Side-chain substitutions in a minibinder against a fish cystatin domain

A loop phenylalanine, with an aspartate right beside it, marks this site on a cystatin domain-containing protein from Cyprinoidei. Nearby are hydrophobic strand and helix residues, bordered by loops that carry both acidic and basic groups. The binder is a helical protein of 90 residues that faces the site with helices 2 and 3.

Target sequence: MTEVAGVCGVVAWTKVKPVTLEVIKICIEVRPQIEKMKEDNWKIYIPVVYSQIVKGMNYVVKVLVDEHGDGVCVHAMIKLPCNGGELSVTGIQFHKKFDDPLIHF

Starting binder sequence: NKEEDRRKAIEIVDSVLEVIKDVPVSEDSRIAFNVIKFLLESGDVTKEDIKLLAFGILVLLRHLVRKHGNERFEALQRKAEIILNKVISN

All structures and outcomes here are computed rather than measured, so real binding may differ. Each trial makes one or more substitutions in the parent sequence, meaning the best binder so far, and is compared with it.

1. Does H63→R lose or gain affinity relative to the parent sequence? It is predicted to lose affinity. On helix 3, the binder's H63 rests against the target's G69, G71 and F98. Arginine keeps the F98 contact and forms a salt bridge with target D99, but leaves both glycines. A compact ring may fit this surface better than a long, flexible chain, even one with a complementary charge. H63 stays.

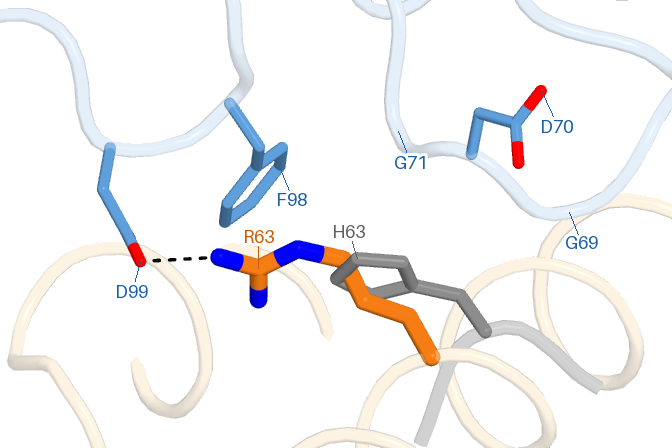
H63→R beside target G69, D70, G71, F98 and D99, with the old side chain gray, the new one orange and the target's residues blue. Here and below, any dashes link polar atoms that lie close in one sampled model; the text goes by what most predictions agree on, which may be fewer bonds.

2. Is H63→S worth pursuing for binding? No, it is predicted to bind far worse. Serine is probably too short to reach across to target G69, G71 and F98 as histidine does. The variant cannot be placed reliably on the target, however, so there are no new contacts to check that idea against. The parent sequence stands.

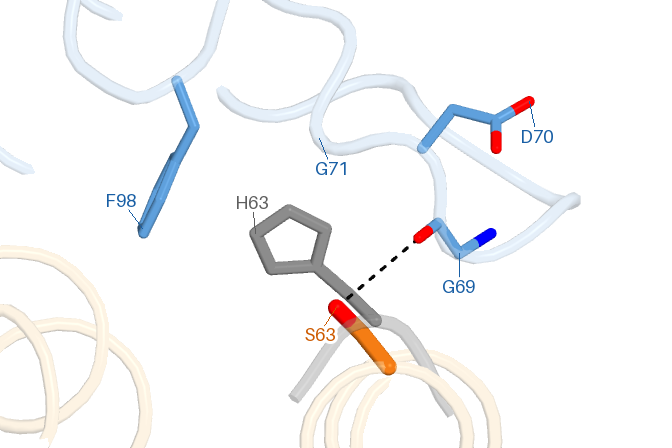
H63→S with target G69, D70, G71 and F98.

3. If we make F55→E, do we lose affinity? No, predicted affinity rises. Like the phenylalanine it replaces on helix 3, glutamate lies against target K43 and I44, and it adds a salt bridge to K43. Binder L53 also comes into contact with target I46. A long polar side chain plausibly suits this charged edge better than an aromatic ring. E55 enters the parent sequence.

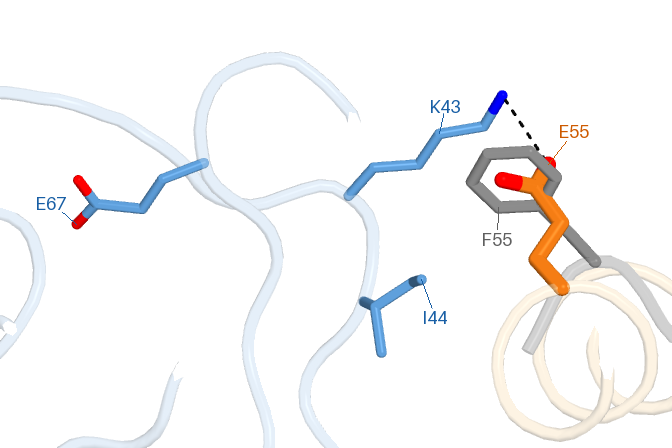
F55→E with target K43, I44 and E67.

4. Does S29→T bring a loss or a gain in affinity? It brings a large predicted loss. Both serine and threonine at this helix 2 position only graze target F98 and D99, while elsewhere binder V59 loses contact with target I44. A branch so close to the backbone may be awkward in the helix, but the contacts do not explain a drop this large. S29 stays.

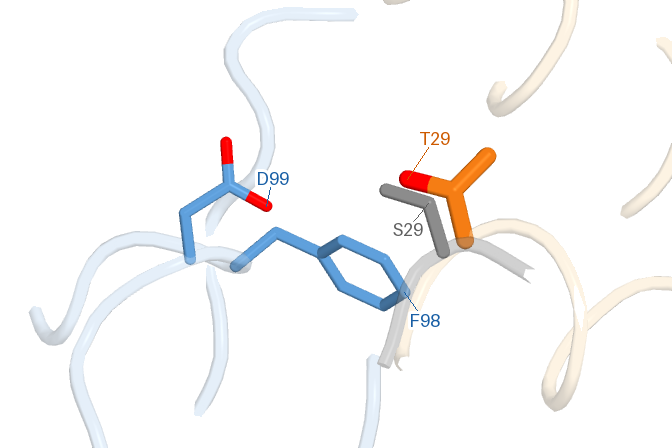
S29→T with target F98 and D99.

5. Is the I31→F variant worth pursuing? Yes, it is expected to bind better. On helix 2, isoleucine meets target P18, V48 and V49, whereas phenylalanine gives up V48 and reaches K17. Binder L39 gains target I24, while binder I36 and V59 lose target I46 and I44, respectively. The broad ring may cover the target's proline and its neighbor well, though the other shifts leave the cause uncertain. F31 is carried forward.

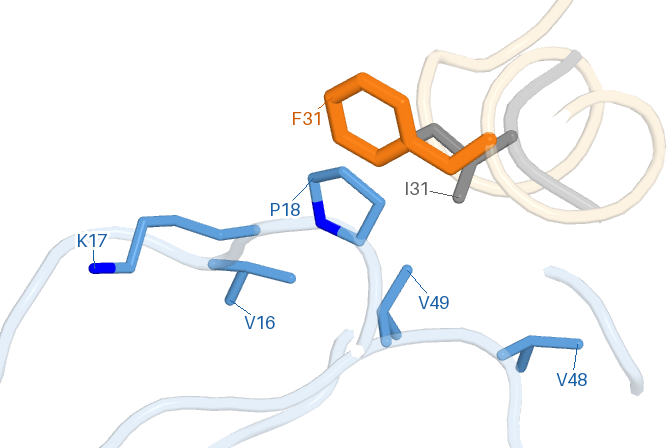
I31→F with target V16, K17, P18, V48 and V49.

6. If we make D28→W, does affinity fall? Yes, modelled affinity falls sharply. The binder's D28, on helix 2, sits against target V49 and F98 and forms a salt bridge with K62. Tryptophan keeps V49 and F98, adds target V16 and D99, and hydrogen-bonds to the D99 backbone, but cannot pair with the lysine's charge. Binder F31 and A32 also lose target K17 and V48, respectively. The added surface seems a poor trade for the salt bridge and the neighboring fit, and D28 stays.

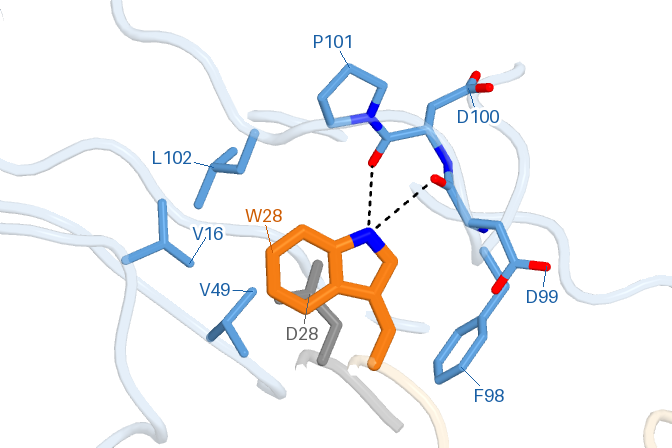
D28→W with target V16, V49 and F98 through L102.

7. Does D28→M + S29→I + A32→Y + F38→V lose or gain affinity? It is predicted to lose a great deal. All four lie on helix 2, and the binder shifts on the target. M28 keeps only target F98, without the K62 salt bridge, and Y32 meets target I46 where alanine met V48 and F98. I29 and V38 make no lasting contact, whereas F38 touched target L21. New contacts form elsewhere with target L21 and I44, but others with K17, V19 and V49 vanish. No one substitution can be blamed, and none is kept.

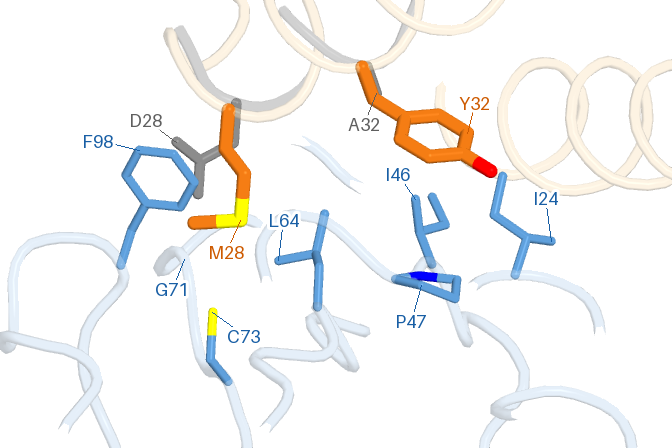
D28→M and A32→Y, with the old binder laid onto the new pose, near target I24, I46, P47, L64 and F98.

8. Is A32→G + L39→V + L53→Y + E55→N worth pursuing? Not for binding, which is predicted to be about unchanged. On helix 2, G32 loses target F98 and only brushes V48, while V39 draws back from target I24. On helix 3, Y53 meets target I46 as leucine did, and N55 keeps target I44 but loses K43. Binder L52 moves from target K43 to I46, and binder V59 regains target I44. Asparagine gives up the salt bridge but also removes a negative charge near target D66, so gains and losses may cancel. The parent sequence stands.

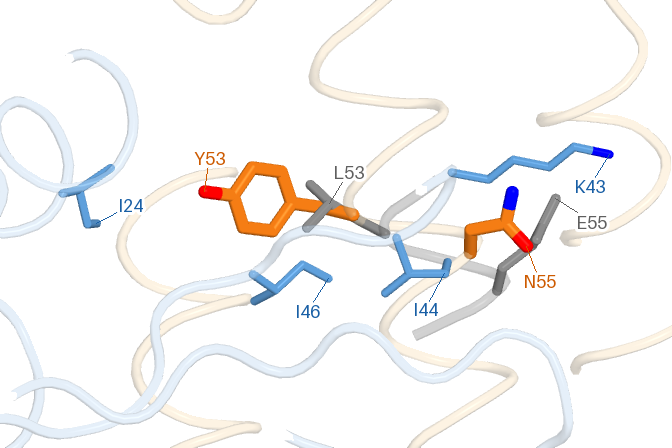
E55→N and L53→Y with target I24, K43, I44 and I46.

9. Do we lose affinity with L60→Y? Yes, the computed loss is large. The binder's L60, on helix 3, nestles against target L64 and F98. With tyrosine, no dependable bound arrangement emerges. A reasonable guess is that its rigid ring and hydroxyl are too bulky or too polar for this hydrophobic spot. L60 stays.

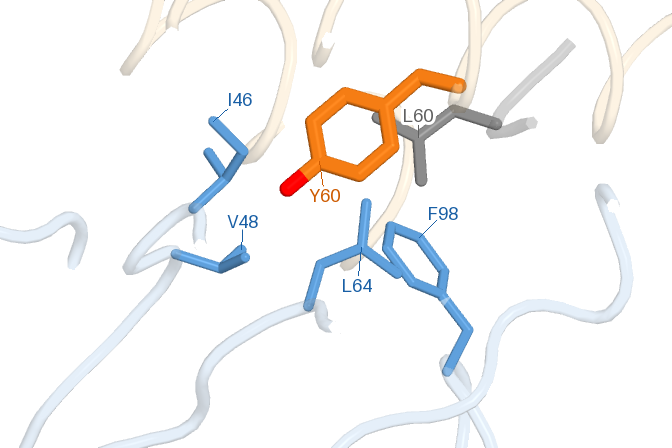
L60→Y with target I46, V48, L64 and F98.

10. Does F31→I + L52→M + E55→R + E74→A lose or gain affinity? It gains predicted affinity. On helix 3, L52 touched target K43, while M52 stretches along I44, Y45 and I46. R55 still lies against target K43 and I44, with neither the salt bridge nor the like charge near D66. I31 trades target K17 for V48, binder I36 and V59 recover target I46 and I44, respectively, and position 74 on helix 4 stays out of contact. Fuller hydrophobic packing and less repulsion may both help, but no substitution is isolated. All four are carried forward.

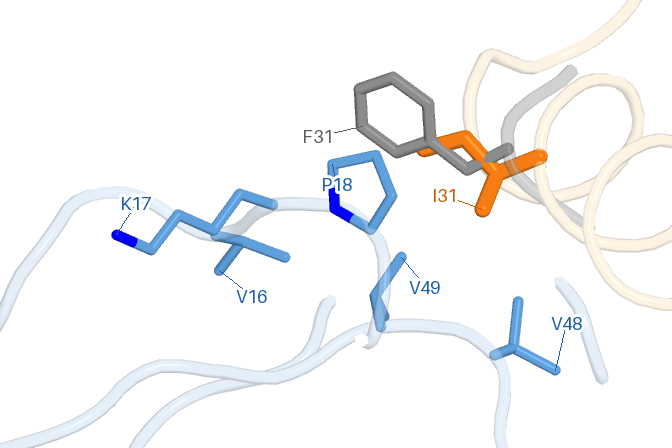
F31→I with target V16, K17, P18, V48 and V49.

11. Is L39→W worth pursuing? Not for binding, as predicted affinity is about the same. Leucine on helix 2 only skims target I24, whereas tryptophan settles against I24, I28, I46 and P47. There appears to be room for a large ring, but the contacts do not explain why filling it brings no benefit. L39 stays.

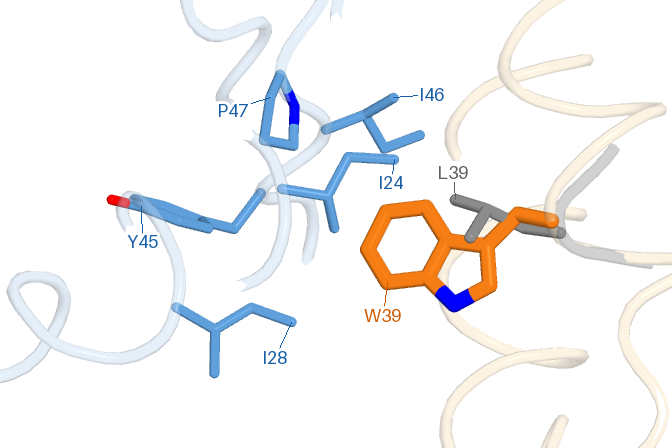
L39→W with target I24, I28, Y45, I46 and P47.

12. If we make K67→H, do we lose affinity? No, affinity is expected to hold. Lysine on helix 3 forms a salt bridge with target D99, which histidine hardly reaches. Water competes for exposed charges, which may be why this pairing seems to add little. With nothing gained, K67 stays.

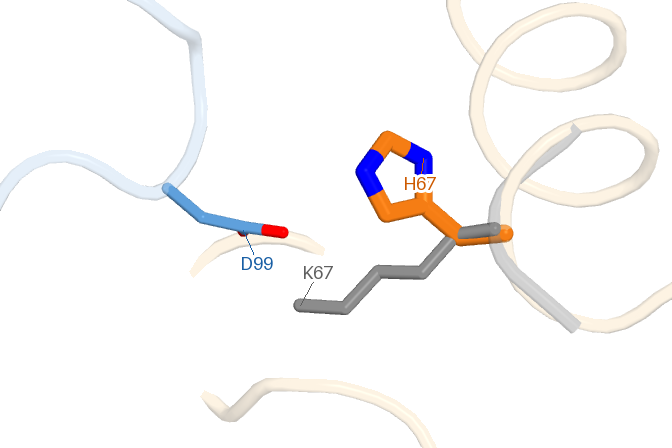
K67→H with target D99.

13. Does R62→H lose or gain affinity? Neither, according to the prediction. Arginine on helix 3 hydrogen-bonds to the backbone of target G69 and forms a salt bridge with D70. Histidine holds no stable contact, while binder V59 picks up target V72. The arginine's bonds may be worth little, or the new packing may offset their loss. R62 stays.

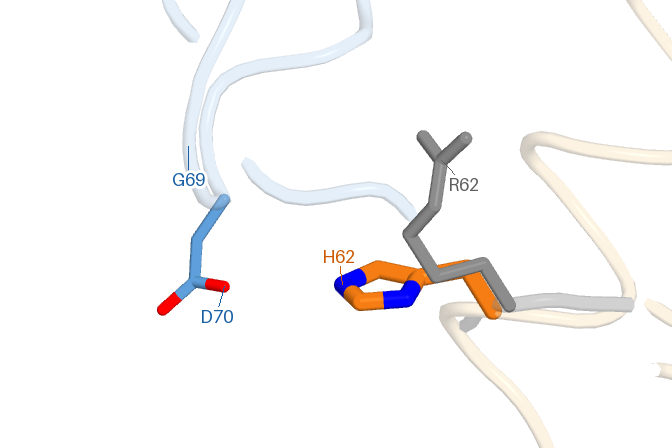
R62→H with target G69 and D70.

14. Is the R66→H variant worth pursuing? Not for binding, which is modelled as about unchanged. Histidine gives up this helix 3 arginine's salt bridge with target D70 and finds no other partner. Binder V59 gains target V72, and binder F38 loses target L21. Together with the previous trial, this suggests that neither arginine is essential by itself. R66 stays.

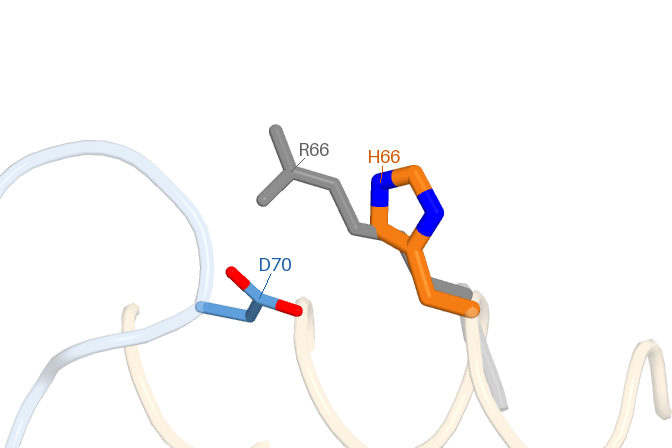
R66→H with target D70.

15. Do we lose affinity with I12→M + S29→A + G43→P + A74→E? No, predicted affinity is kept. Binder positions 12 (helix 1), 43 (a loop) and 74 (helix 4) have no lasting target contact before or after. A29 grazes target F98, where serine grazed both F98 and D99. Set beside the threonine result, this suggests that small size matters more there than a hydroxyl. The parent sequence stands.

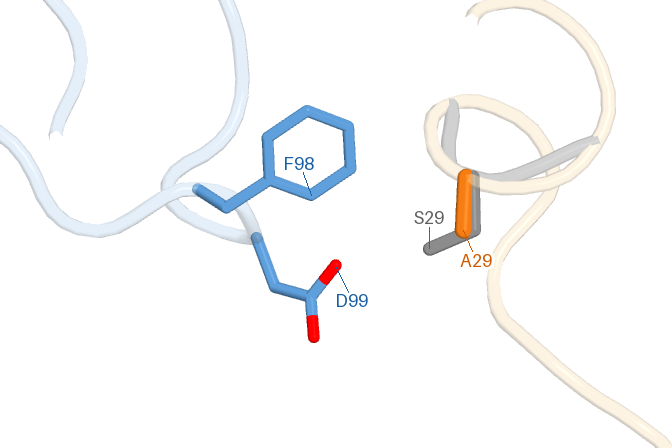
S29→A with target F98 and D99.

16. Does V35→I bring a loss or a gain? Neither is predicted. Both side chains reach from helix 2 to target V19. Binder V59 gains target V72, while binder F38 parts from target L21 and I24. The extra carbon finds no new partner, which may be why it adds nothing. V35 stays.

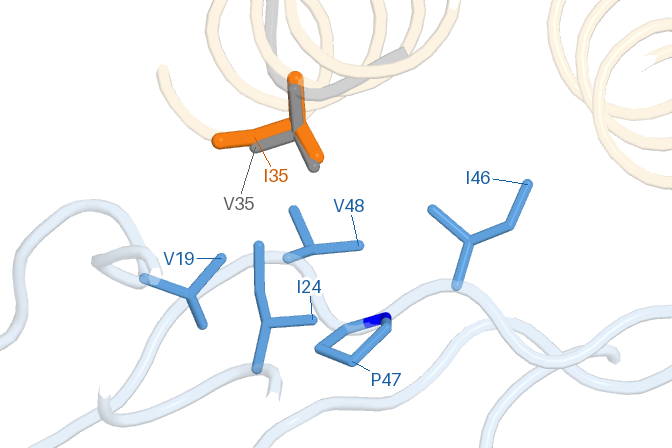
V35→I with target V19, I24, I46, P47 and V48.

The best design overall comes from trial 10 and is predicted to bind far better than the start. Because position 31 returns to isoleucine, its net substitutions are L52→M + F55→R + E74→A.

Final binder sequence: NKEEDRRKAIEIVDSVLEVIKDVPVSEDSRIAFNVIKFLLESGDVTKEDIKMLARGILVLLRHLVRKHGNERFAALQRKAEIILNKVISN

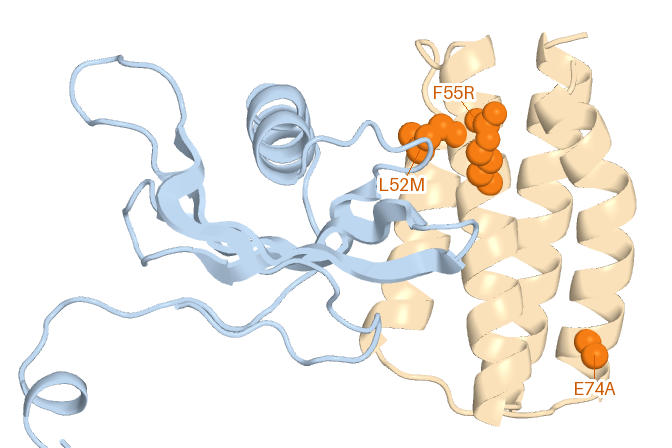
The whole final complex, with the target pale blue, the binder pale orange and the side chains that differ from the start as orange spheres.

What does this target want from a binder? The predictions favor a closely fitted hydrophobic face with a polar border. In the confidently modelled final interface, binder I31, A32, V35, I36 and F38 on helix 2 cover target P18, V19, L21, I24, I46, V48, V49 and F98. On helix 3, binder M52, L53, V59 and L60 cover target I44 through I46, L64 and F98.

The predicted preferences are strictest around target F98. There the binder does best with aspartate at 28 to pair with target K62, a small serine or alanine at 29, leucine at 60 and histidine at 63. Beside target K43 and I44, the predictions favor a polar residue at binder position 55, with either charge appearing in an improved design. Binder position 31 takes a hydrophobic side chain: phenylalanine wins the direct comparison, although the best design has isoleucine.

The binder's salt bridges from 62, 66 and 67 each appear dispensable when removed singly, and extra bulk at 35 or 39 brings no predicted gain. The predictions argue against tryptophan at 28, a branched residue at 29, tyrosine at 60, and serine or arginine at 63.